Substitutions in a minibinder against a DUF6378 domain-containing protein

The target was a DUF6378 domain-containing protein from Hyphomicrobiales: MKAGKIIGSAATLVGGDRQEAYGLDPMPGFARIALLWNGLLAVAGKAPKRPIDEHDVAQMMVSLKQARAYTGPLRLDHYIDEAGWAALAGEAASRLRGAYIKPDGDAV

The starting minibinder was: DDDEDDELMDILEDLKELAESADDEDDEEELAKGLMALFKAAGLDGVSPSTVKKLVKKASSGNLVGALIDLMEIIDKYFEGDDFFDDDDDD

Predicted starting complex, target first:
């Protein structure tokens, strides 16, 4: 399978199929999933000084898919999912940090 | 919206305080109740109470990495609830 088809499948997952299946954005937001992660860390006595945010959640999911790609037989799903989670991480980073960092004076 | 987020932050603070003083299995049950509330707020209502208790036990007993991997698997299933591509069984 060519790289363009892998990216096309990830784009369909992130944008089209997820929204089409639910009719609305079904996510209350990655912020609530991040609270859940912070809750599990708190249970372990390891809550960080700076709480985990939704960008961190998406990046950890990228890491999961990378680990799976190395530890089993070839399954292209892992790469499709990795690309989708990386795009979600970029979206989260844009929301959380876009107001602070403007390359070369682009609009704020 | 904002009122629900305040309630969730209160739950998280309660979890932090309980985990700092927790030493016994009754405390683990209370931790599991708090964590279950965060699962429900995140839209992960289908997670069983026994799964949440196992997460608490792993995290409390020093297997945080195992608990985090289990949590990531739950999130992965949620995002792929339409079964487009995979068997999401991790065993």

All structures and binding outcomes here were computed predictions, and none was measured in an experiment.

The first step was D1S+I75T. The binder's N-terminal Asp1 had no stable contact, while Ile75 in helix 4 lay against target Ile33, Trp37 and Met61. Under this variant, interaction with the target was predicted to be favoured, and it became the template for further substitutions. Ser1 grazed target Arg32, and Thr75 kept all three neighbours while adding a hydrogen bond to Trp37. A hydroxyl beside the indole ring plausibly helped, although neither substitution was tested alone.

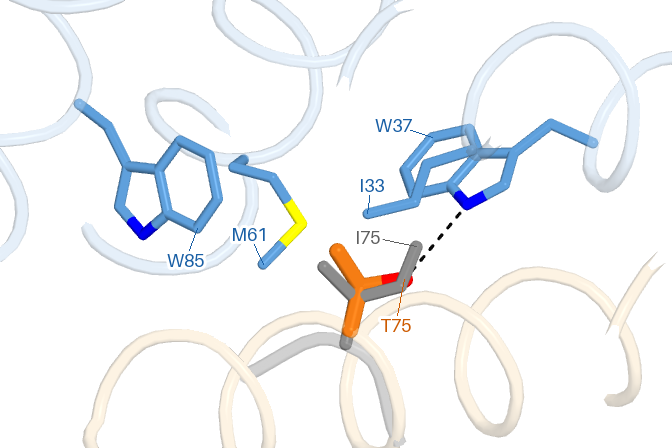
I75T with target Ile33, Trp37, Met61 and Trp85, the old side chain in gray, the new in orange and target residues in blue. Dashes in these pictures mark polar contacts in a single prediction; a bond that most other predictions lack is treated as absent in the text.

L38W replaced a helix 2 leucine that rested on target Leu36. Predicted binding was greatly diminished, and the template was kept. The tryptophan met target Leu35 and Gly39 and hydrogen-bonded to the former's backbone, but the binder's own Leu35 lost target Leu36 and Leu40. The rigid ring probably disturbed the packing of its neighbours.

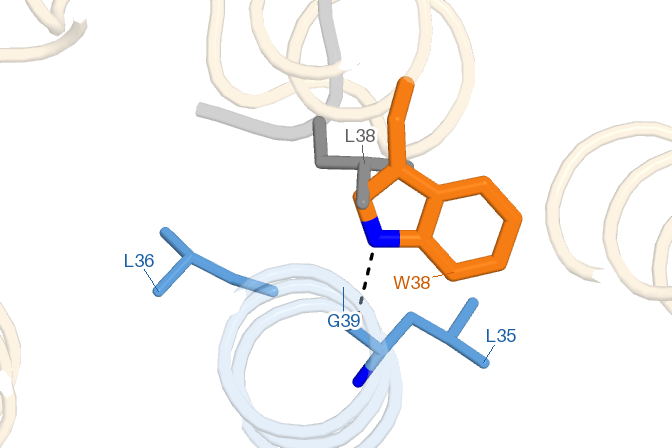
L38W with target Leu35, Leu36 and Gly39.

A59M+Y78E changed Ala59 in helix 3, which touched target Leu40 and Ala44, and Tyr78 in helix 4, which touched target Ile33. The pair seemed to leave modelled affinity far lower and was dropped. Met59 reached target Leu40 and Val43, Glu78 only brushed target Tyr22, and the binder shifted position. Crowding at 59 or lost hydrophobic contact at 78 could have been responsible.

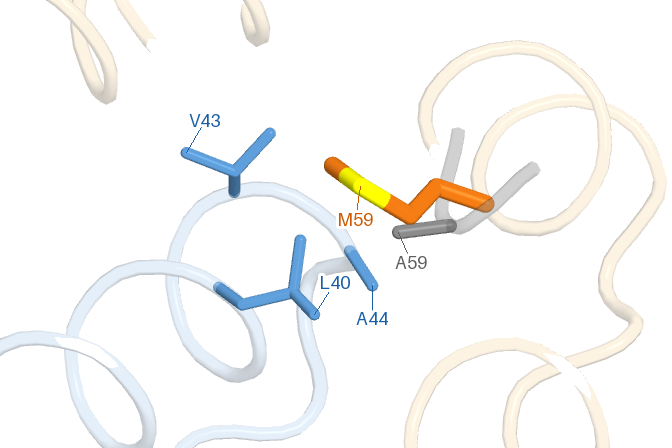
A59M with target Leu40, Val43 and Ala44.

L68A shortened a helix 4 leucine that lay on target Leu40 and Leu41. Applied to the template, it yielded a looser predicted binder and was set aside. Ala68 scarcely reached target Leu40 and no longer met Leu41, suggesting that this hydrophobic patch needed a longer side chain to cover it.

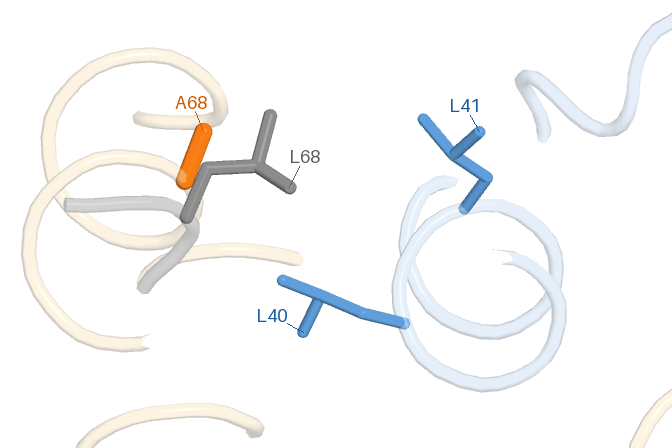
L68A with target Leu40 and Leu41.

L71M+Y78V altered helix 4, where Leu71 contacted target Leu36, Trp37 and Leu40, and Tyr78 contacted target Ile33. The computed effect was roughly neutral for binding, so the template stood. Met71 and Val78 kept the same partners, as might be expected when the replacements still offered nonpolar surface to a nonpolar patch.

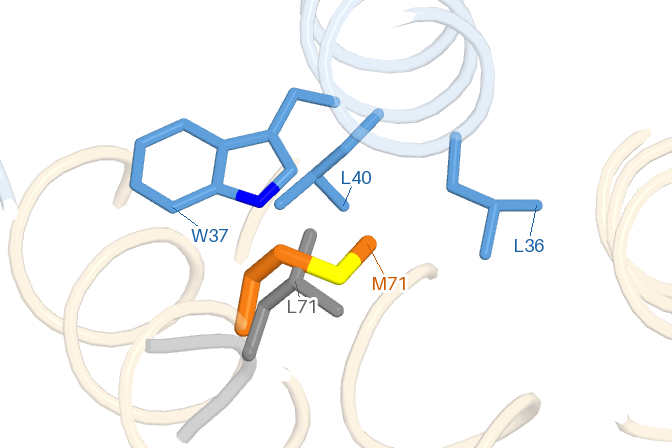
L71M with target Leu36, Trp37 and Leu40.

A41S+L55G changed Ala41 in helix 2, whose backbone hydrogen-bonded to target Arg32, and Leu55 in helix 3, which grazed target Leu40. The predicted interface was far worse than the template's, and the pair was discarded. The variant could not be placed reliably, so contacts offered no explanation. Glycine may have destabilised helix 3, but the serine was not tested separately.

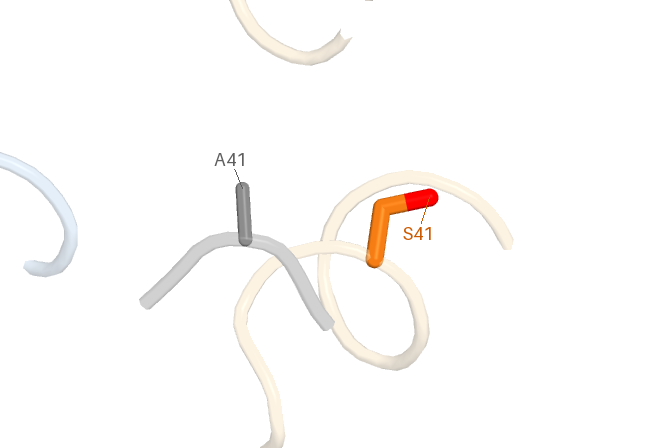
A41S, with no target residue near enough to be drawn.

A67K replaced a helix 4 alanine that sat against target Leu40. Interaction was predicted to be strongly disfavoured, and the alanine stayed. No dependable binding arrangement emerged. A long, charged lysine probably could not fit where a methyl group had met a hydrophobic surface.

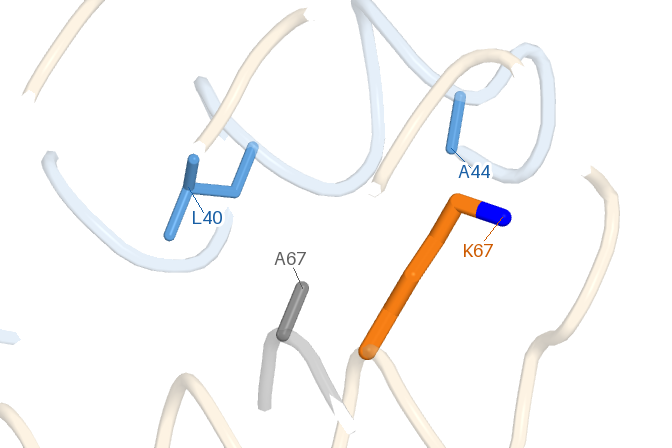
A67K with target Leu40 and Ala44.

D76L+F79L also changed helix 4. Asp76 touched target Met61 and formed salt bridges with Lys65 and Arg68, though it lay near the like-charged Asp81, while Phe79 met target Phe30, Ile33 and Trp85. The mutant's predicted binding was diminished, and it was not kept. Leu76 lay against target Met61, Leu64, Lys65 and Trp85, and Leu79 retained the phenylalanine's partners. Losing the salt bridges seemed the likelier cost.

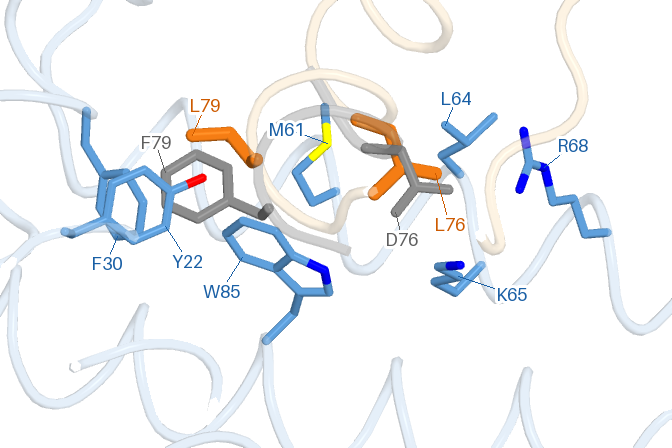
D76L+F79L with target Tyr22, Phe30, Met61, Leu64, Lys65, Arg68 and Trp85.

L8F+A19M enlarged two helix 1 residues: Leu8, beside target Arg32 and Leu35, and Ala19, beside target Val43. The pair appeared to leave computed affinity lower, and the template was unchanged. Phe8 held only target Leu35, Met19 reached target Ala42 and Val43, and the binder's Leu35 and Leu38 both lost target Leu36. Extra bulk on helix 1 may have unsettled helix 2.

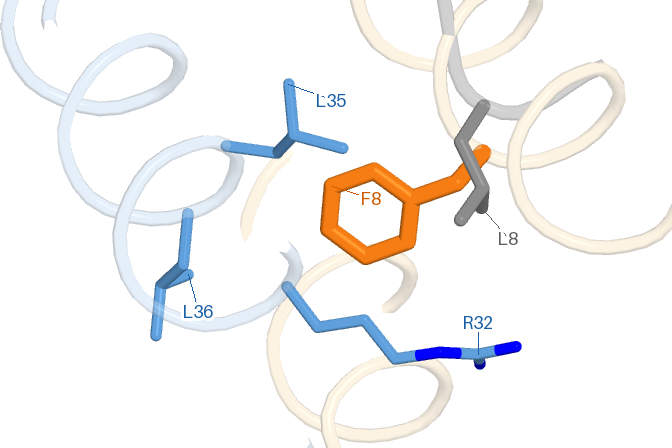
L8F with target Arg32, Leu35 and Leu36.

L71I exchanged the helix 4 leucine on target Leu36, Trp37 and Leu40 for its isomer. This yielded a tighter predicted binder, which became the template. Ile71 kept the same partners and binder Ala42 gained target Leu36, although some contacts disappeared, including the salt bridge from binder Asp5 to target Arg32. The contacts did not clearly explain the gain; branching nearer the backbone perhaps fitted the site better.

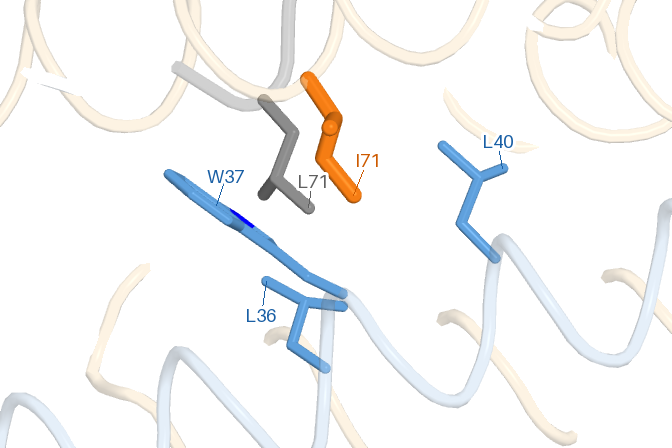
L71I with target Leu36, Trp37 and Leu40.

D5A+A59E changed Asp5 in helix 1, now without a stable contact, and Ala59 in helix 3, which faced target Ala44. The predicted effect was highly unfavourable for binding, and the pair was rejected. No reliable complex was obtained. Forcing a larger, charged residue into the close fit at 59 was a plausible cause, though D5A could have contributed.

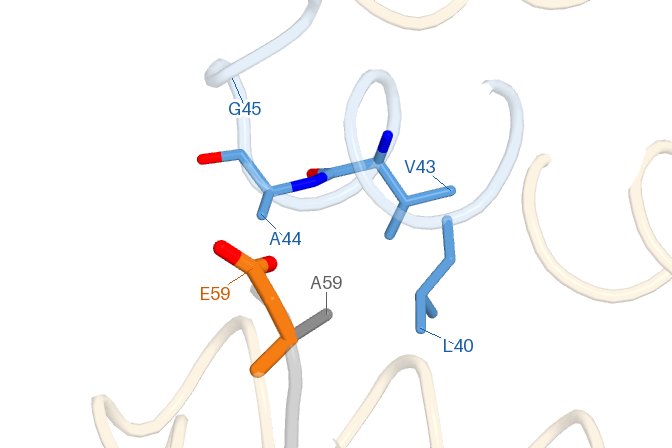
A59E, overlaid on the template's pose, with target Leu40, Val43, Ala44 and Gly45.

S60L+A67V replaced Ser60 in helix 3, which skimmed target Val43, and Ala67 in helix 4, on target Leu40. The modelled interface was worse than that of the template, which was retained. Leu60 settled against target Val43 and Val67 still met target Leu40, but binder Leu35 and Ala42 lost target Leu36. Either larger side chain might have propped the surfaces apart.

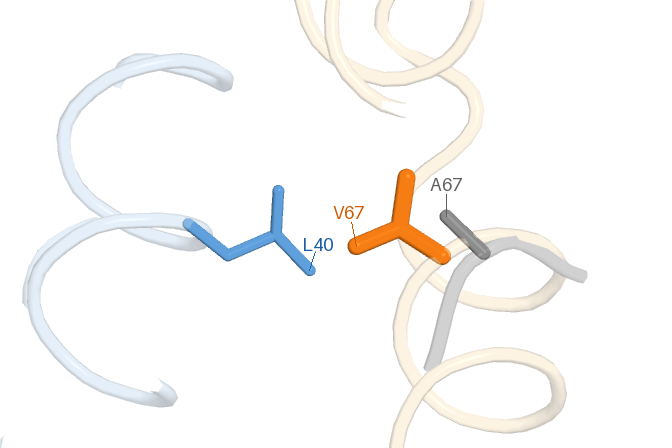
A67V with target Leu40.

L44Q+A59I changed the binder's loop residue Leu44, in marginal contact with target Leu36, and Ala59, against target Ala44. Under this variant, interaction was predicted to be heavily disfavoured, and it was abandoned. Gln44 brushed target Ile33 and Leu36, and Ile59 kept target Ala44, but binder Leu12, Leu15 and Leu35 each lost a partner. Methionine, glutamate and isoleucine at 59 had all accompanied large losses, suggesting limited room, although none was tried alone.

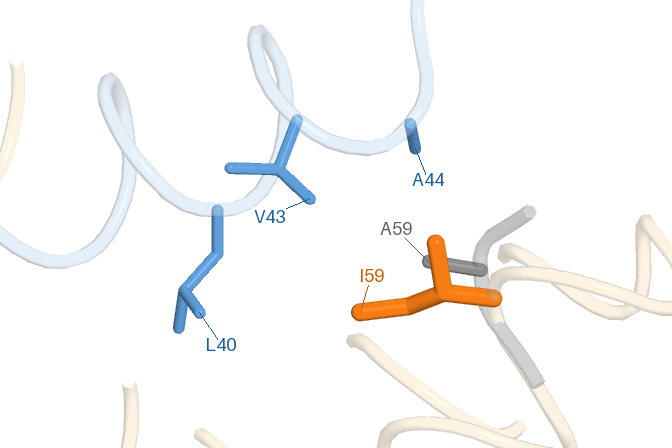
A59I with target Leu40, Val43 and Ala44.

L44I+F85Y altered two binder loop residues: Leu44, just reaching target Leu36, and Phe85, resting on target Leu13. Predicted binding was essentially preserved, and the template remained. Ile44 stayed a marginal contact, while Tyr85 had no lasting partner, so the Leu13 contact probably contributed little.

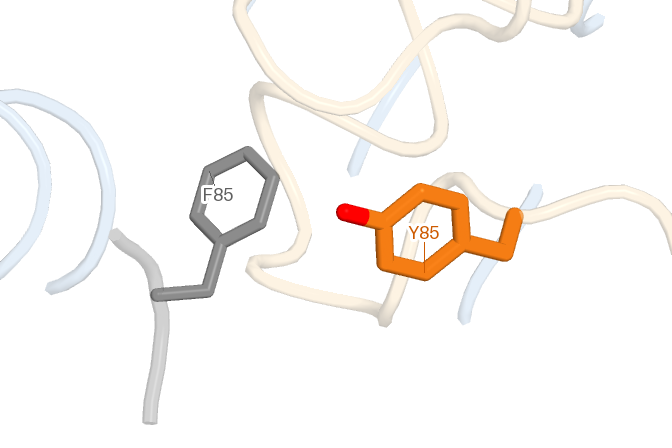
F85Y, with the old binder overlaid on the new pose and no target residue near enough to be drawn.

L68M+F79L returned to helix 4, where Leu68 touched target Leu41 and Phe79 touched target Phe30, Ile33 and Trp85. The pair seemed to leave predicted affinity higher, and the variant became the template. Met68 spanned target Trp37, Leu40 and Leu41, Leu79 kept the existing partners, and binder Met72 regained target Leu64. Flexible methionine may have covered the patch more fully, but its share of the gain was not isolated.

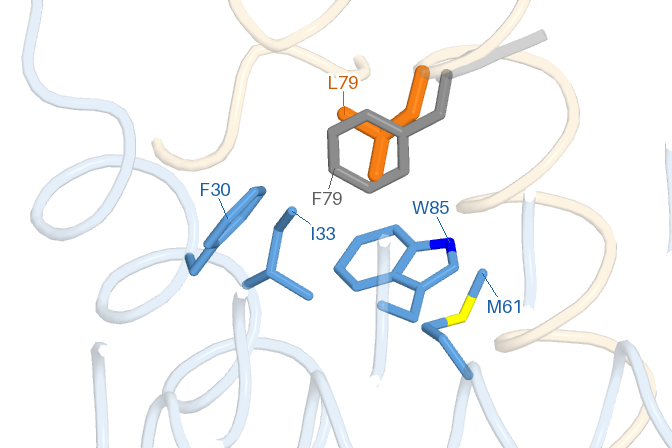
F79L with target Phe30, Ile33, Met61 and Trp85.

L8V+F84L shrank Leu8 in helix 1, on target Leu35, and the binder's loop residue Phe84, on target Phe30. It yielded a binder predicted to be about equivalent to the template and was not adopted. Val8 met target Arg32 and Leu35, while Leu84 made no stable contact. Gains elsewhere, including a backbone hydrogen bond from binder Ala41 to target Arg32, may have offset that loss.

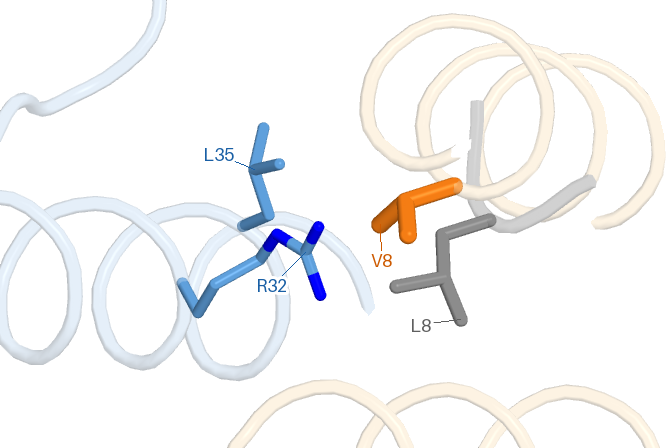
L8V with target Arg32 and Leu35.

L35P+A42D changed helix 2, where Leu35 covered target Leu36, Gly39 and Leu40, and Ala42 met target Arg32, Ile33 and Leu36. The computed effect was very unfavourable for binding, and the template was kept. Pro35 had no lasting contact, Asp42 kept only target Arg32, now through a salt bridge, and the binder moved. Proline probably distorted the helix, and the new charge pair apparently could not replace the lost hydrophobic packing.

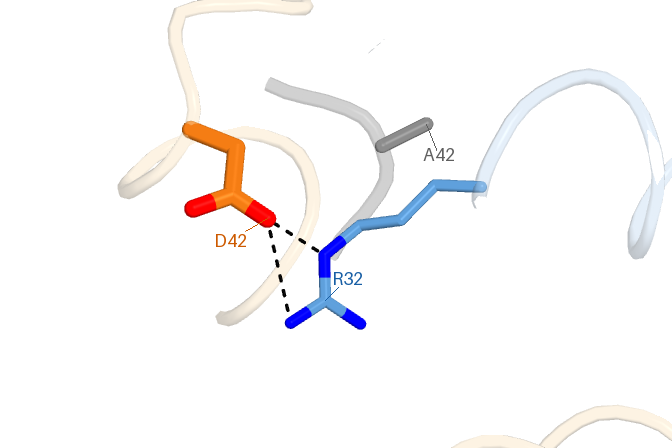
A42D with target Arg32, the old binder overlaid on the new pose.

L12Y+L38M replaced Leu12 in helix 1, beside target Asn38, and Leu38 in helix 2, on target Leu36. The predicted interface was about equal to the template's, so neither substitution was carried forward. Both new residues added target Leu35 and Gly39, but binder Ala19, Leu35 and Ala42 each lost a partner, perhaps cancelling the benefit. Methionine at 38 presumably adapted where rigid tryptophan had not.

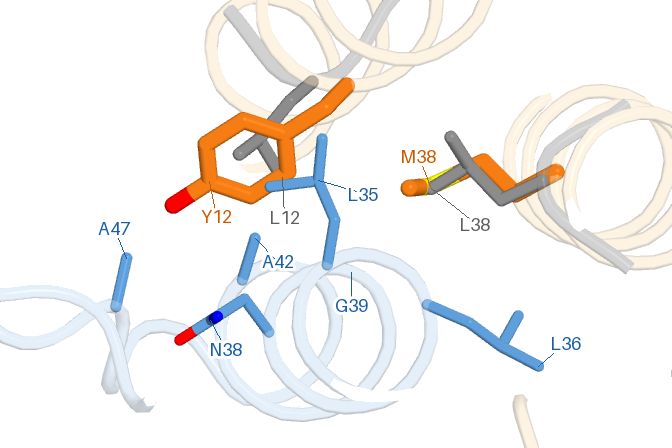
L12Y+L38M with target Leu35, Leu36, Asn38, Gly39, Ala42 and Ala47.

The best design carried D1S+L68M+L71I+I75T+F79L. Its interface was modelled with confidence, and it was predicted to bind far better than the starting minibinder.

Its sequence was: SDDEDDELMDILEDLKELAESADDEDDEEELAKGLMALFKAAGLDGVSPSTVKKLVKKASSGNLVGAMIDIMEITDKYLEGDDFFDDDDDD

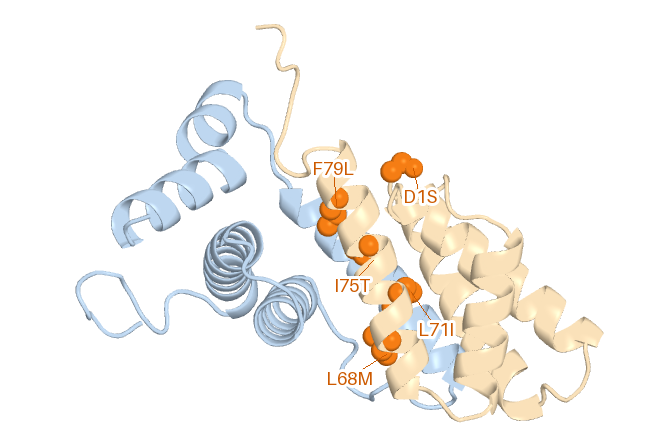
The whole final complex, with the target pale blue, the binder pale orange and the side chains that differ from the start as orange spheres.

Overall, the predictions favoured a binder whose helix 4 closely fitted the hydrophobic surface around target Ile33, Leu36, Trp37, Leu40 and Leu41. The preferred combination had a long nonpolar side chain at binder position 68, isoleucine at 71, a threonine at 75 able to hydrogen-bond to target Trp37, and a hydrophobic residue at 79, where leucine sufficed. It kept Asp76 opposite target Lys65 and Arg68. Helix 2 supported this face with Leu35, a small Ala42, and leucine or methionine at 38.

The predictions also favoured keeping alanine at binder positions 59 and 67. They went against tryptophan at 38, lysine at 67 and alanine at 68, and, on the evidence of paired substitutions only, against larger residues at 59, loss of the acid at 76, and glycine or proline within the helices. The binder's loop positions 84 and 85 appeared more tolerant. Added bulk often came with lost packing elsewhere, so the predictions rewarded modest changes of shape that left neighbouring helices seated on the target.